A nanobody raised in silico against a strand and a helix

The most distinctive residue of this site is a glutamate near the start of the target, the one charged side chain in a short run of strand otherwise made of tyrosine, leucine, serine, valine and glutamine. A helix lies alongside and adds two more glutamates and several greasy side chains. The target is a DUF1327 domain-containing protein from Yersinia, and the binder is a nanobody. Everything said here about structure or binding was computed, and nothing was measured in a laboratory.

Target sequence: MTKQYELSVKYITSKENSVDVTVALSYSQILFGEILSINCRVDKIDGESLEYYESTAINKVVALISDIANDLKEAAISQAAIDSNVLAIIENAEANDRLCQKVS

Starting nanobody sequence: QVQLVESGGGSVQAGGSLRLSCAASGRTSSLINMAWFRQAPGKERENVAVIYWATGDTYYAESVKGRFTISRDNAKNTVYLQMNSLKPEDTAVYYCAAQLIRGGKYVLSPDYYYWGQGTQVTVSS

In silico complex, binder last:
């Protein structure tokens, strides 16, 4: 079963210089779907529509999710590289030990 | 709710370049991303490049990485596809597409419901 995600605007709160938009991340069309919510601050621009603030906030959350996913991928790649380097260090140590035994 | 109009298609020799444009009009404040797709005769339509509107983040199909660049001009609500080092296999109808917020929601999905009419790109040897 392929999970499908959606972002939805829960709350919009107008402040002095910003519009705060609460965006929920949910499993789409599932009974217990909401996973988390994120409060986004969008700069207030006179004359802009409610739709502008909603779409801007959702774009910020998409960007945040993408940044986190990339950071996690980089961490996993770095861990794999570290593991490979440790293996190489062990193999080199074993080779050096054999040489030392032969010389000694 | 948005209209998308492509331009810039045409014929070019292999190794050449073309720049496609897609102008968005209507409820452009609801844009989440814009994308280019292409469809060659007898082939399935494929996603070529995507640009997210607020952030400018871009994504490319493996077959065009390094040769094609998607970009935007927010002032004109226009997206571009710069196509360099063109090959005969790039011959296709190119479509502009968009995903929008609808009813305060955005489904994270590869599906697009807003399309331009398409513009032909022909690359000859």
């Amino acid at each position: 079963m392929t999970k499908q995600y959606e972002l939805s605007v829960k709350y919009i709160t107008s402040k002095e210089n910003s519009v705060d938009v609460t965006v929920a991340l949910s499993y789409s069309q599932i009974l217990f779907g909401e996973i988390l919510s994120i409060n986004c601050r969008v700069d207030k621009i006179d004359g802009e529509s409610l739709e502008y603030y909603e779409s801007t906030a959702i774009n910020k959350v998409v960007a945040l999710i993408s940044d986190i996913a990339n950071d996690l991928k980089e961490a996993a790649i770095s861990q794999a590289a570290i593991d490979s380097n440790v293996l190489a260090i062990i193999e080199n140590a074993e080779a050096n030990d054999r040489l030392c035994q032969k010389v000694s | 709710q948005v209209q998308l109009v492509e331009s810039g298609g045409g014929s070019v020799q292999a190794g050449g370049s073309l720049r496609l444009s897609c102008a968005a009009s209507g409820r452009t404040s609801s844009l989440i991303n814009m994308a280019w797709f292409r469809q060659a005769p007898g082939k399935e339509r494929e996603n070529v490049a995507v640009i997210y509107w607020a952030t400018g983040d871009t994504y490319y199909a493996e077959s065009v990485k390094g040769r094609f660049t998607i970009s935007r001009d927010n002032a004109k609500n226009t997206v571009y596809l710069q196509m360099n080092s063109l090959k005969p296999e790039d011959t296709a109808v190119y479509y502009c597409a968009a995903q929008l917020i609808r009813g305060g929601k955005y489904v994270l999905s590869p599906d697009y419901y807003y399309w331009g009419q398409g513009t032909q790109v022909t690359v000859s040897s």

Both chains are numbered sequentially, so the nanobody numbers do not follow an antibody scheme. The glutamate of the opening is target Glu6, which formed a salt bridge with binder Lys105. Around it, the third binder loop ran along the target strand through backbone hydrogen bonds: Gly104 to Val9, Tyr106 to Leu7 and Leu108 to Tyr5. On the target helix, binder Arg27 paired with Glu51, while Ile101 packed against Glu54, Ser55 and Ile58. The second loop added Tyr52 against Val62 and Thr55 against Ala63.

The first candidate carried the mutations Ser30Thr and Ile32Val, both in the first loop. The predicted verdict was an improved binder, and it became the parent sequence. Ser30 had made only slight contact with target Glu51 and Ser55, whereas Thr30 packed against Glu51. Ile32 had packed on Ser55 and Ile58, and the smaller Val32 merely grazed Asn59. Ser29 also lost its contacts with Tyr52 and Ser55, so the gain is not a simple matter of more contact. Threonine's extra methyl group may have helped at position 30, but the two mutations were not separated.

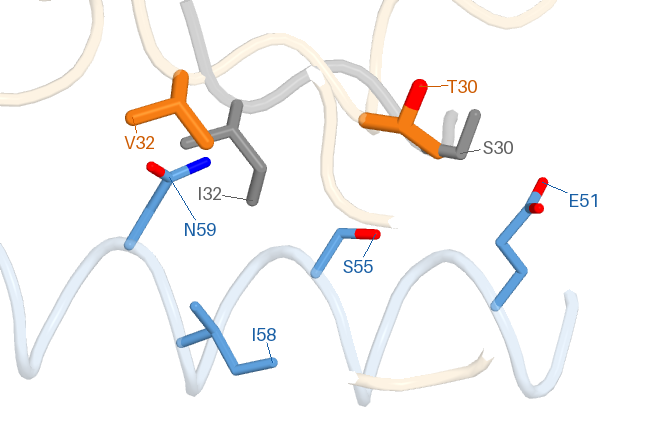
Close-up of Ser30Thr and Ile32Val, with the old side chains in gray, the new ones in orange and target residues Glu51, Ser55, Ile58 and Asn59 in blue. Each close-up shows one of several predicted models, with close polar atoms joined by dashes; some don't hold up in repeat predictions, and the text doesn't count them.

The next candidate combined Lys105Arg and Pro110Asp in the third loop. It was predicted to lose affinity for the target, so the parent sequence stayed. Arg105 kept the salt bridge with target Glu6 and the packing on Ser8, but no longer packed along Glu6 itself. Position 110 had no steady target contact before or after. Arginine has the same charge as lysine but a bulkier head, which may have fitted less well beside Glu6.

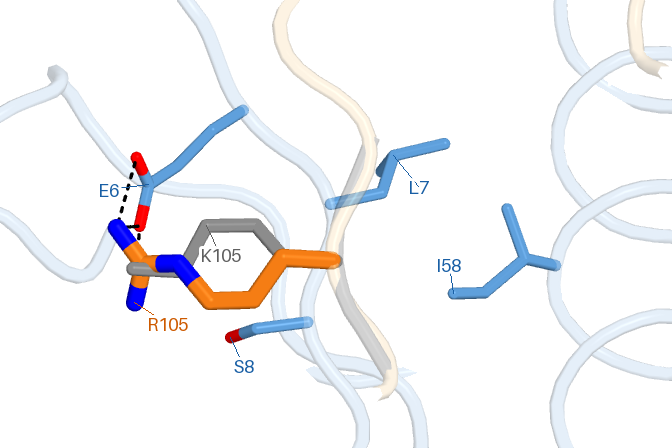
Close-up of Lys105Arg, with target residues Glu6, Leu7, Ser8 and Ile58.

Arg27Pro and Gly104Pro came next. With these made, binding to the target was likely to be far poorer, by prediction, and the parent sequence was kept. Arg27 had held target Glu51 through a salt bridge, and Pro27 touched nothing steadily. Pro104 kept the backbone hydrogen bond to Val9 and even packed on Val9 and Glu54, yet the whole binder shifted on the target. The loss of a positive charge facing Glu51 is a plausible part of the cause.

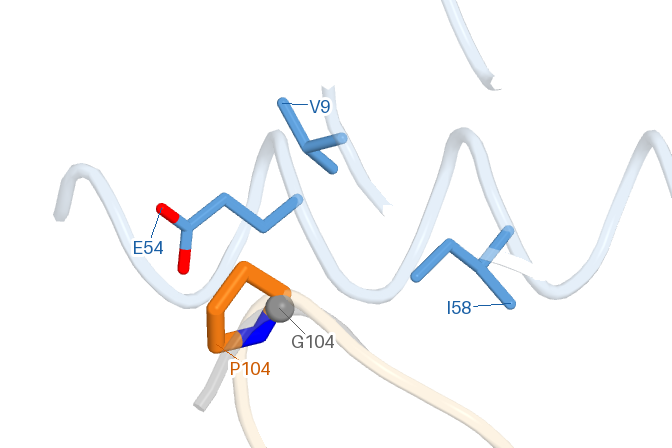
Close-up of Gly104Pro, with target residues Val9, Glu54 and Ile58.

Another candidate paired Ser29Thr with Ser109Gly. The prediction for this pair left affinity for the target about as it was, and the parent sequence did not change. Ser29 had brushed target Tyr52, Ser55 and Asn59, and Thr29 brushed Glu51 and Ser55 instead. Ser109 had only grazed Gln4, and Gly109 had no steady contact. The pose moved somewhat, but neither side chain had much contact to lose.

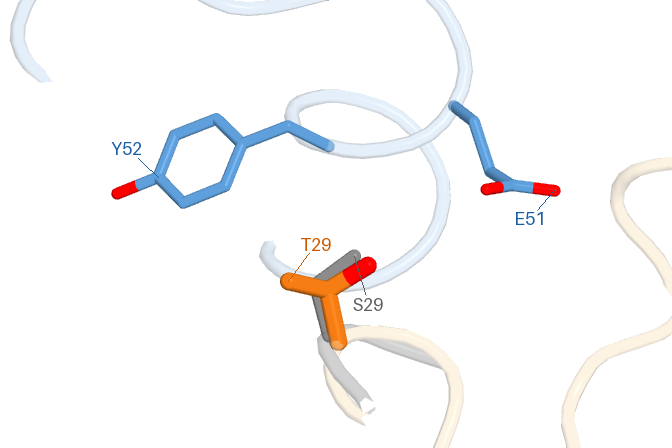
Close-up of Ser29Thr, with target residues Glu51 and Tyr52.

Tyr106Trp, Leu108Asp and Ser109Thr were then tried together. The predicted verdict was a severely impaired binder, and the parent sequence stayed. Tyr106 had packed on target Val62, and Leu108 on Tyr5, Glu6 and Leu7, both with backbone hydrogen bonds to the strand. The model could not place the new binder reliably, so its contacts cannot be read. A charged aspartate in place of leucine probably suited that greasy surface badly, though the other two mutations may have contributed.

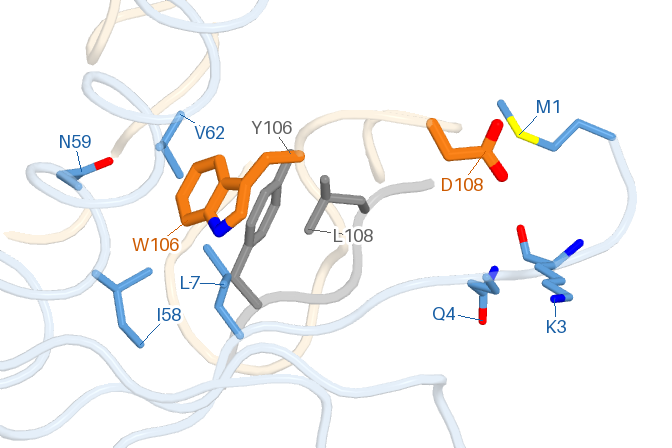
Close-up of Tyr106Trp and Leu108Asp, laid onto the earlier design's pose, with target residues Met1, Lys3, Gln4, Leu7, Ile58, Asn59 and Val62.

The following candidate held Leu31Ile, Asp57Asn and Leu108Phe. It was predicted to keep roughly the affinity of the parent sequence, which was therefore retained. Ile31 preserved the backbone hydrogen bond to target Asn59, and Asn57 preserved the hydrogen bond to Ser66. Phe108 still paired with Tyr5 and packed on Tyr5 and Leu7, but exchanged its contact with Glu6 for one with Ile65. That swap put an aromatic ring against a greasy neighbor, with no clear net change in the ranking.

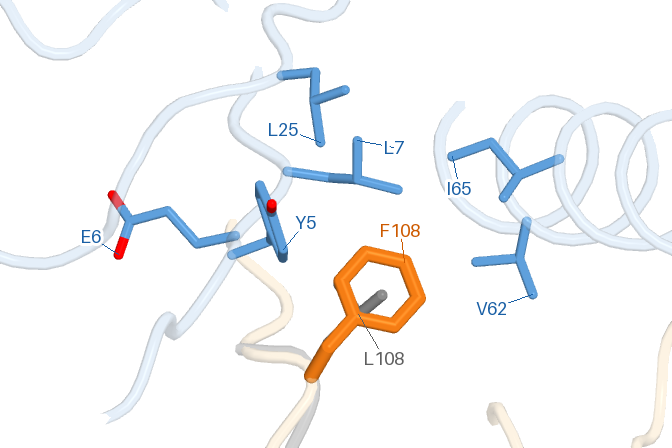
Close-up of Leu108Phe, with target residues Tyr5, Glu6, Leu7, Leu25, Val62 and Ile65.

Gly104Tyr and Tyr106Gln formed the next pair. With both made, binding to the target was likely to be far poorer, according to the prediction, and the parent sequence remained. Gly104 had paired with target Val9 through its backbone, and Tyr106 had paired with Leu7 while packing on Val62. No dependable pose emerged for the variant. Gln106 lacks the aromatic ring that had met Val62, and Tyr104 put a large side chain where there had been none; either could be to blame.

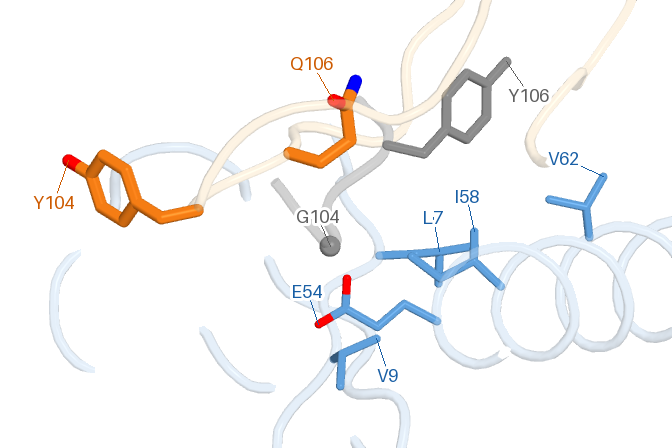
Close-up of Gly104Tyr and Tyr106Gln, laid onto the earlier design's pose, with target residues Leu7, Val9, Glu54, Ile58 and Val62.

Asp57Asn and Leu108Phe then returned, this time with Pro110Asp. The prediction for this trio was improved affinity for the target, and it became the new parent sequence. Asn57 kept the hydrogen bond to target Ser66, and Phe108 again kept its pairing with Tyr5 while packing on Tyr5, Leu7 and Ile65. Val107 gained a contact with Glu6. Asp110 touched nothing steadily. The contacts do not show why this set fared better than the earlier one, which had Leu31Ile in place of Pro110Asp.

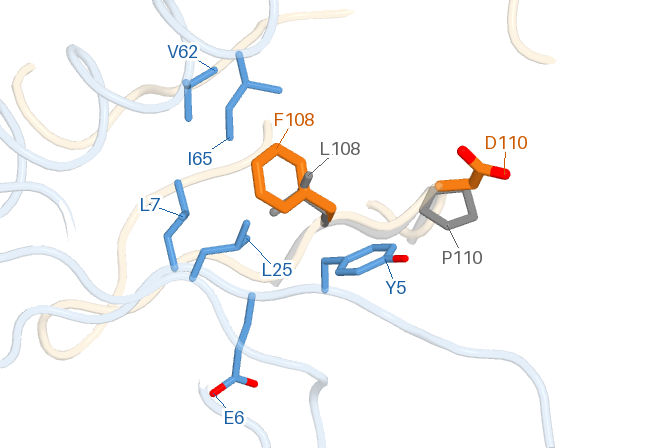
Close-up of Leu108Phe and Pro110Asp, with target residues Tyr5, Glu6, Leu7, Leu25, Val62 and Ile65.

From this parent, Phe108Val and Ser109Met were made together. The predicted verdict was a much impaired binder, and the parent sequence stayed. Phe108 had packed on target Tyr5, Leu7 and Ile65, while Ser109 had only skimmed Gln4. The variant's placement was too uncertain to read. Valine is smaller than either the phenylalanine or the leucine that had served at position 108, and may have covered too little of the greasy patch.

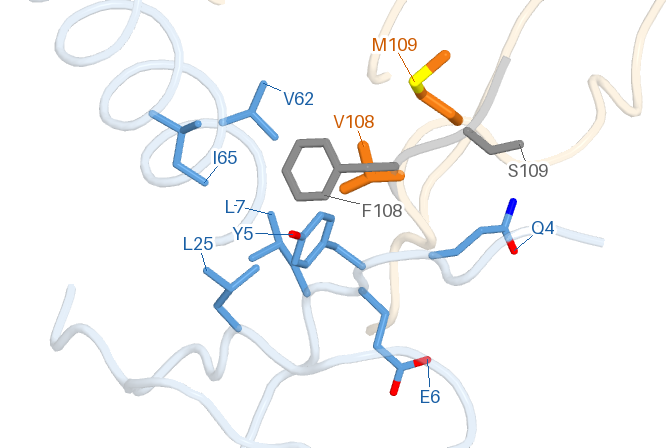
Close-up of Phe108Val and Ser109Met, with target residues Gln4, Tyr5, Glu6, Leu7, Leu25, Val62 and Ile65.

Thr55Met, Tyr106Leu and Phe108Glu came next. The candidate was predicted to lose a great deal of affinity for the target, and the parent sequence was kept. Thr55 had packed on target Ala63, Tyr106 on Val62, and Phe108 on Tyr5, Leu7 and Ile65. None of the replacements could be placed with confidence. A negative charge at position 108, among mostly greasy side chains, is the likeliest single problem, but this trial cannot isolate it.

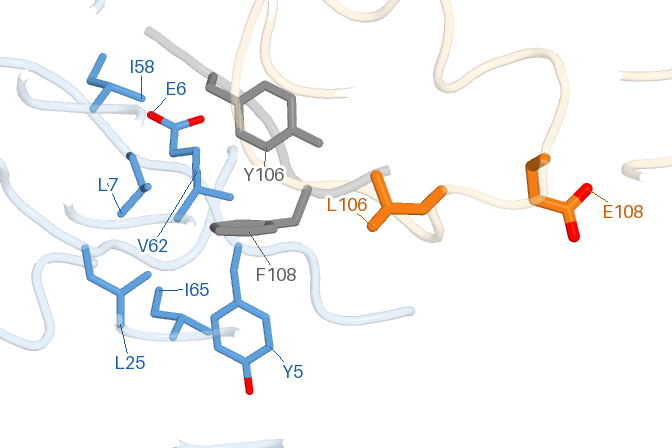
Close-up of Phe108Glu and Tyr106Leu, laid onto the earlier design's pose, with target residues Tyr5, Glu6, Leu7, Leu25, Ile58, Val62 and Ile65.

Arg27Ser, Leu31Lys and Asn57Asp were combined in another candidate. With these made, binding to the target was likely to be far poorer, by prediction, so the parent sequence held. Arg27 had both packed on target Glu51 and formed a salt bridge with it. Leu31 had a backbone hydrogen bond to Asn59, and Asn57 one to Ser66. The model gave no trustworthy new arrangement. Serine has no charge with which to answer Glu51, which may explain part of the loss.

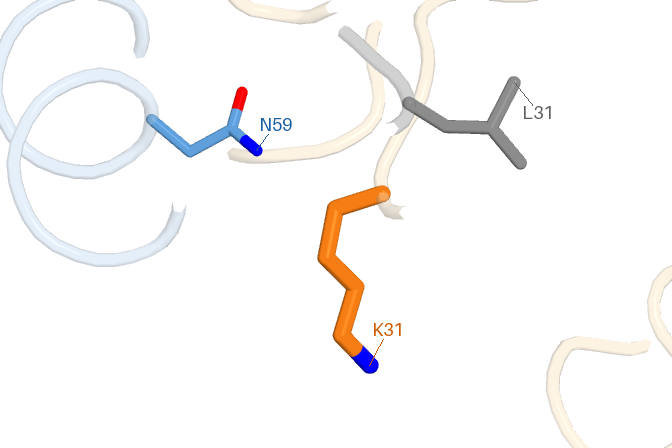
Close-up of Leu31Lys, laid onto the earlier design's pose, with target residue Asn59.

The next set was Ile101Leu, Phe108Pro and Asp111Lys. The prediction was strongly weakened affinity for the target, and the parent sequence was unchanged. Ile101 had packed on target Ser55 and Ile58, and Phe108 had lain along the strand at Tyr5; Asp111 had no steady contact. The new contacts could not be resolved. Proline has no aromatic ring and a restricted backbone, so it was probably a poor substitute at position 108.

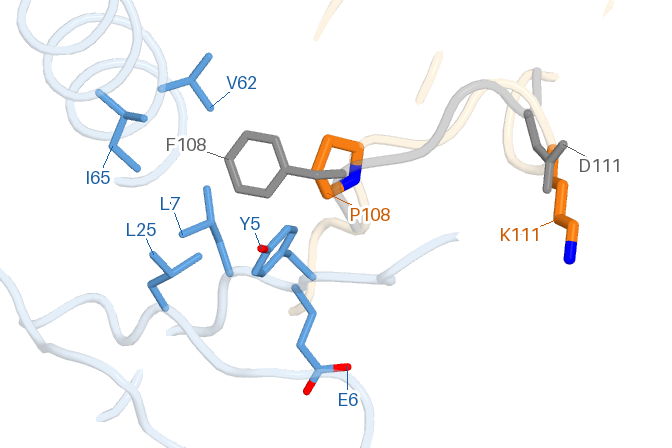
Close-up of Phe108Pro and Asp111Lys, with target residues Tyr5, Glu6, Leu7, Leu25, Val62 and Ile65.

Leu31Ser, Tyr59Leu and Ile101Leu followed. The predicted verdict was a badly impaired binder, and the parent sequence stayed. Leu31 had bonded to target Asn59 through its backbone, Tyr59 had lightly touched Ser66, and Ile101 had packed on Ser55 and Ile58. With no reliable pose for the variant, the contacts do not say which change mattered.

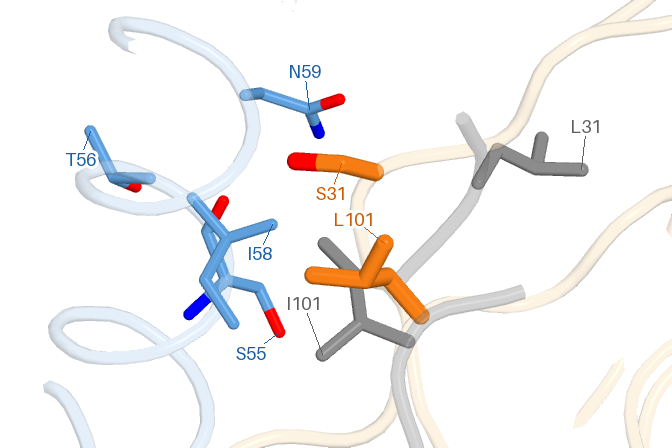
Close-up of Ile101Leu and Leu31Ser, laid onto the earlier design's pose, with target residues Ser55, Thr56, Ile58 and Asn59.

Thr30Ser, Tyr106Phe and Phe108Tyr made up another candidate. It was predicted to lose much of its affinity for the target, and the parent sequence was retained. Ser30 gave up the packing on target Glu51, Phe106 kept its backbone pairing with Leu7 but lost Val62, and Tyr108 kept Tyr5 and Leu7 but lost Ile65. The pose also shifted. Tyrosine's polar hydroxyl may have been unwelcome near Ile65, though three losses arrived at once.

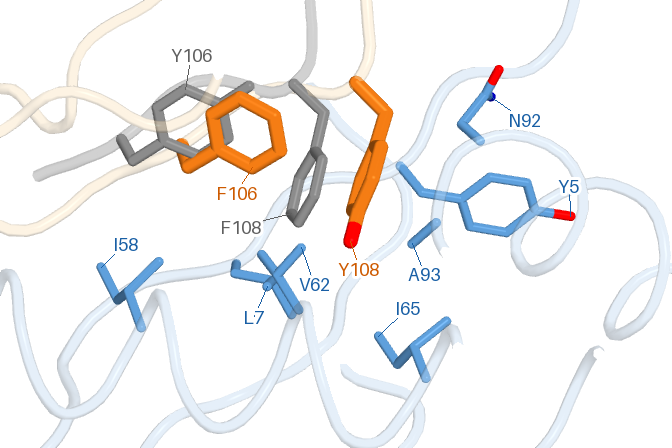
Close-up of Phe108Tyr and Tyr106Phe, with target residues Tyr5, Leu7, Ile58, Val62, Ile65, Asn92 and Ala93.

Arg27Tyr, Leu31Thr and Tyr106Phe were tried next. With them made, binding to the target was likely to be far poorer, as modelled, and the parent sequence stayed. Tyr27 only grazed target Glu51, and the salt bridge was gone. Thr31 kept the backbone hydrogen bond to Asn59, and Phe106 kept both its pairing with Leu7 and its packing on Val62. The missing charge at position 27 is the clearest change at the interface, and so the most plausible reason.

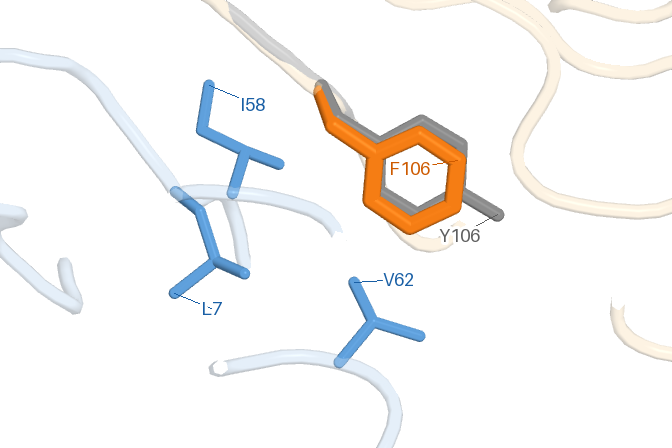
Close-up of Tyr106Phe, with target residues Leu7, Ile58 and Val62.

Tyr59Ser, Gly104Tyr and Phe108Leu were then combined. The prediction was greatly weakened affinity for the target, and the parent sequence did not change. Tyr59 had barely met target Ser66, Gly104 had paired with Val9, and Phe108 had covered Tyr5, Leu7 and Ile65. The variant had no dependable pose. Leucine had already served at position 108 in earlier parents, so suspicion falls more on the other two, perhaps on the bulk of Tyr104.

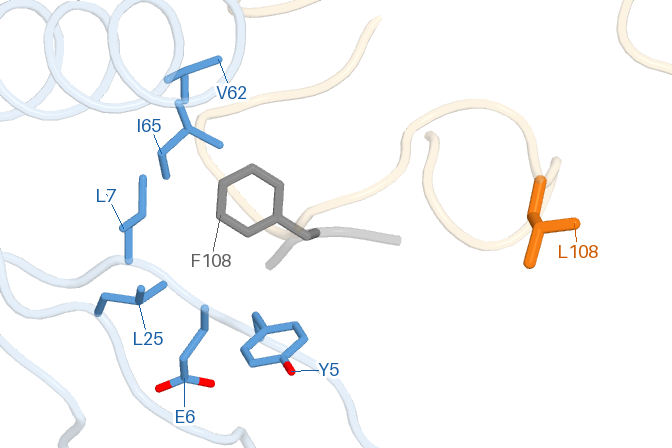
Close-up of Phe108Leu, laid onto the earlier design's pose, with target residues Tyr5, Glu6, Leu7, Leu25, Val62 and Ile65.

Ser29Asp, Thr30Glu and Val32Ile were made together in the first loop. The predicted verdict was a severely impaired binder, and the parent sequence was kept. Asp29 and Glu30 each merely brushed target Ser55, and Thr30's packing on Glu51 was lost. Ile32 gained packing on Val62, but the unchanged Arg27 lost its salt bridge with Glu51. Two new negative charges near a target glutamate probably worked against that pairing.

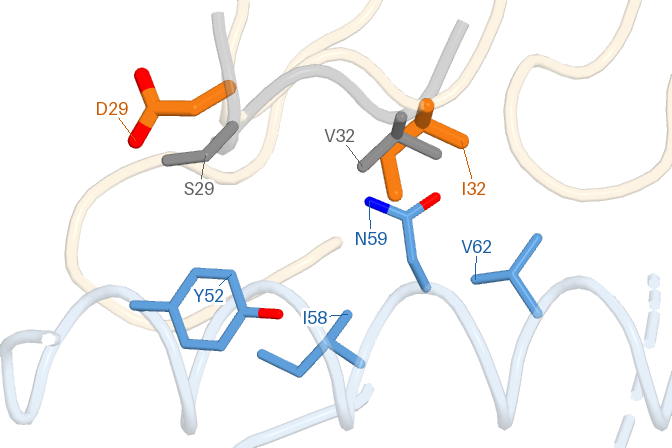
Close-up of Val32Ile and Ser29Asp, with target residues Tyr52, Ile58, Asn59 and Val62.

The best design overall was therefore the parent set by the Asp57Asn, Leu108Phe and Pro110Asp candidate, which also carried Ser30Thr and Ile32Val. It was predicted to be far better than the starting nanobody, with moderate confidence in its modelled interface.

Final nanobody sequence: QVQLVESGGGSVQAGGSLRLSCAASGRTSTLVNMAWFRQAPGKERENVAVIYWATGNTYYAESVKGRFTISRDNAKNTVYLQMNSLKPEDTAVYYCAAQLIRGGKYVFSDDYYYWGQGTQVTVSS

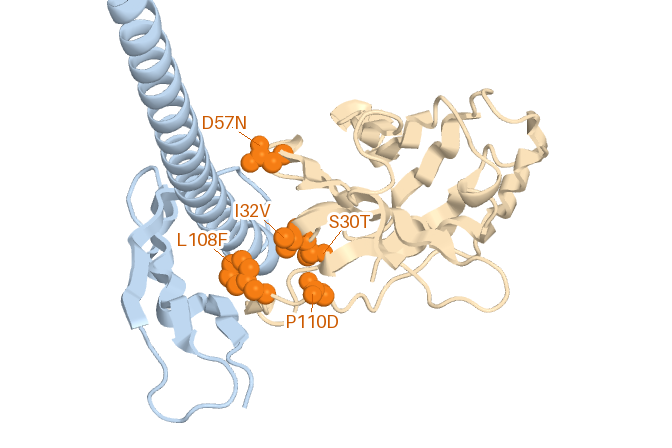
The whole final complex, with the target in pale blue, the binder in pale orange and the side chains that differ from the start shown as orange spheres.

What this target wants, as far as the predictions go, is a third loop that lies along its strand and a first loop that answers its helix. At position 108 they favor a large greasy side chain: leucine and phenylalanine both served, while candidates with aspartate, glutamate, valine, proline or tyrosine there all fell far behind, always alongside other mutations. At position 106 they favor keeping tyrosine, since every candidate that replaced it did much worse, although phenylalanine could preserve its contacts. Glycine is the safe choice at 104, where proline and tyrosine appeared only in failing combinations. Lysine at 105 suits target Glu6, and arginine appeared only in a weaker pair.

On the helix side, the predictions favor a positive charge at position 27 to meet target Glu51, and threonine at 30, with no added negative charge nearby. Isoleucine at 101 is best left alone, as leucine there featured only in poor candidates. Position 31 contacts Asn59 through its backbone, and isoleucine was tolerated there. Asparagine at 57 keeps the bond to Ser66 as aspartate did, so its own benefit is unproven, as is that of aspartate at 110, which touches nothing steadily. Because no mutation was ever tested alone, these are leanings to test one at a time.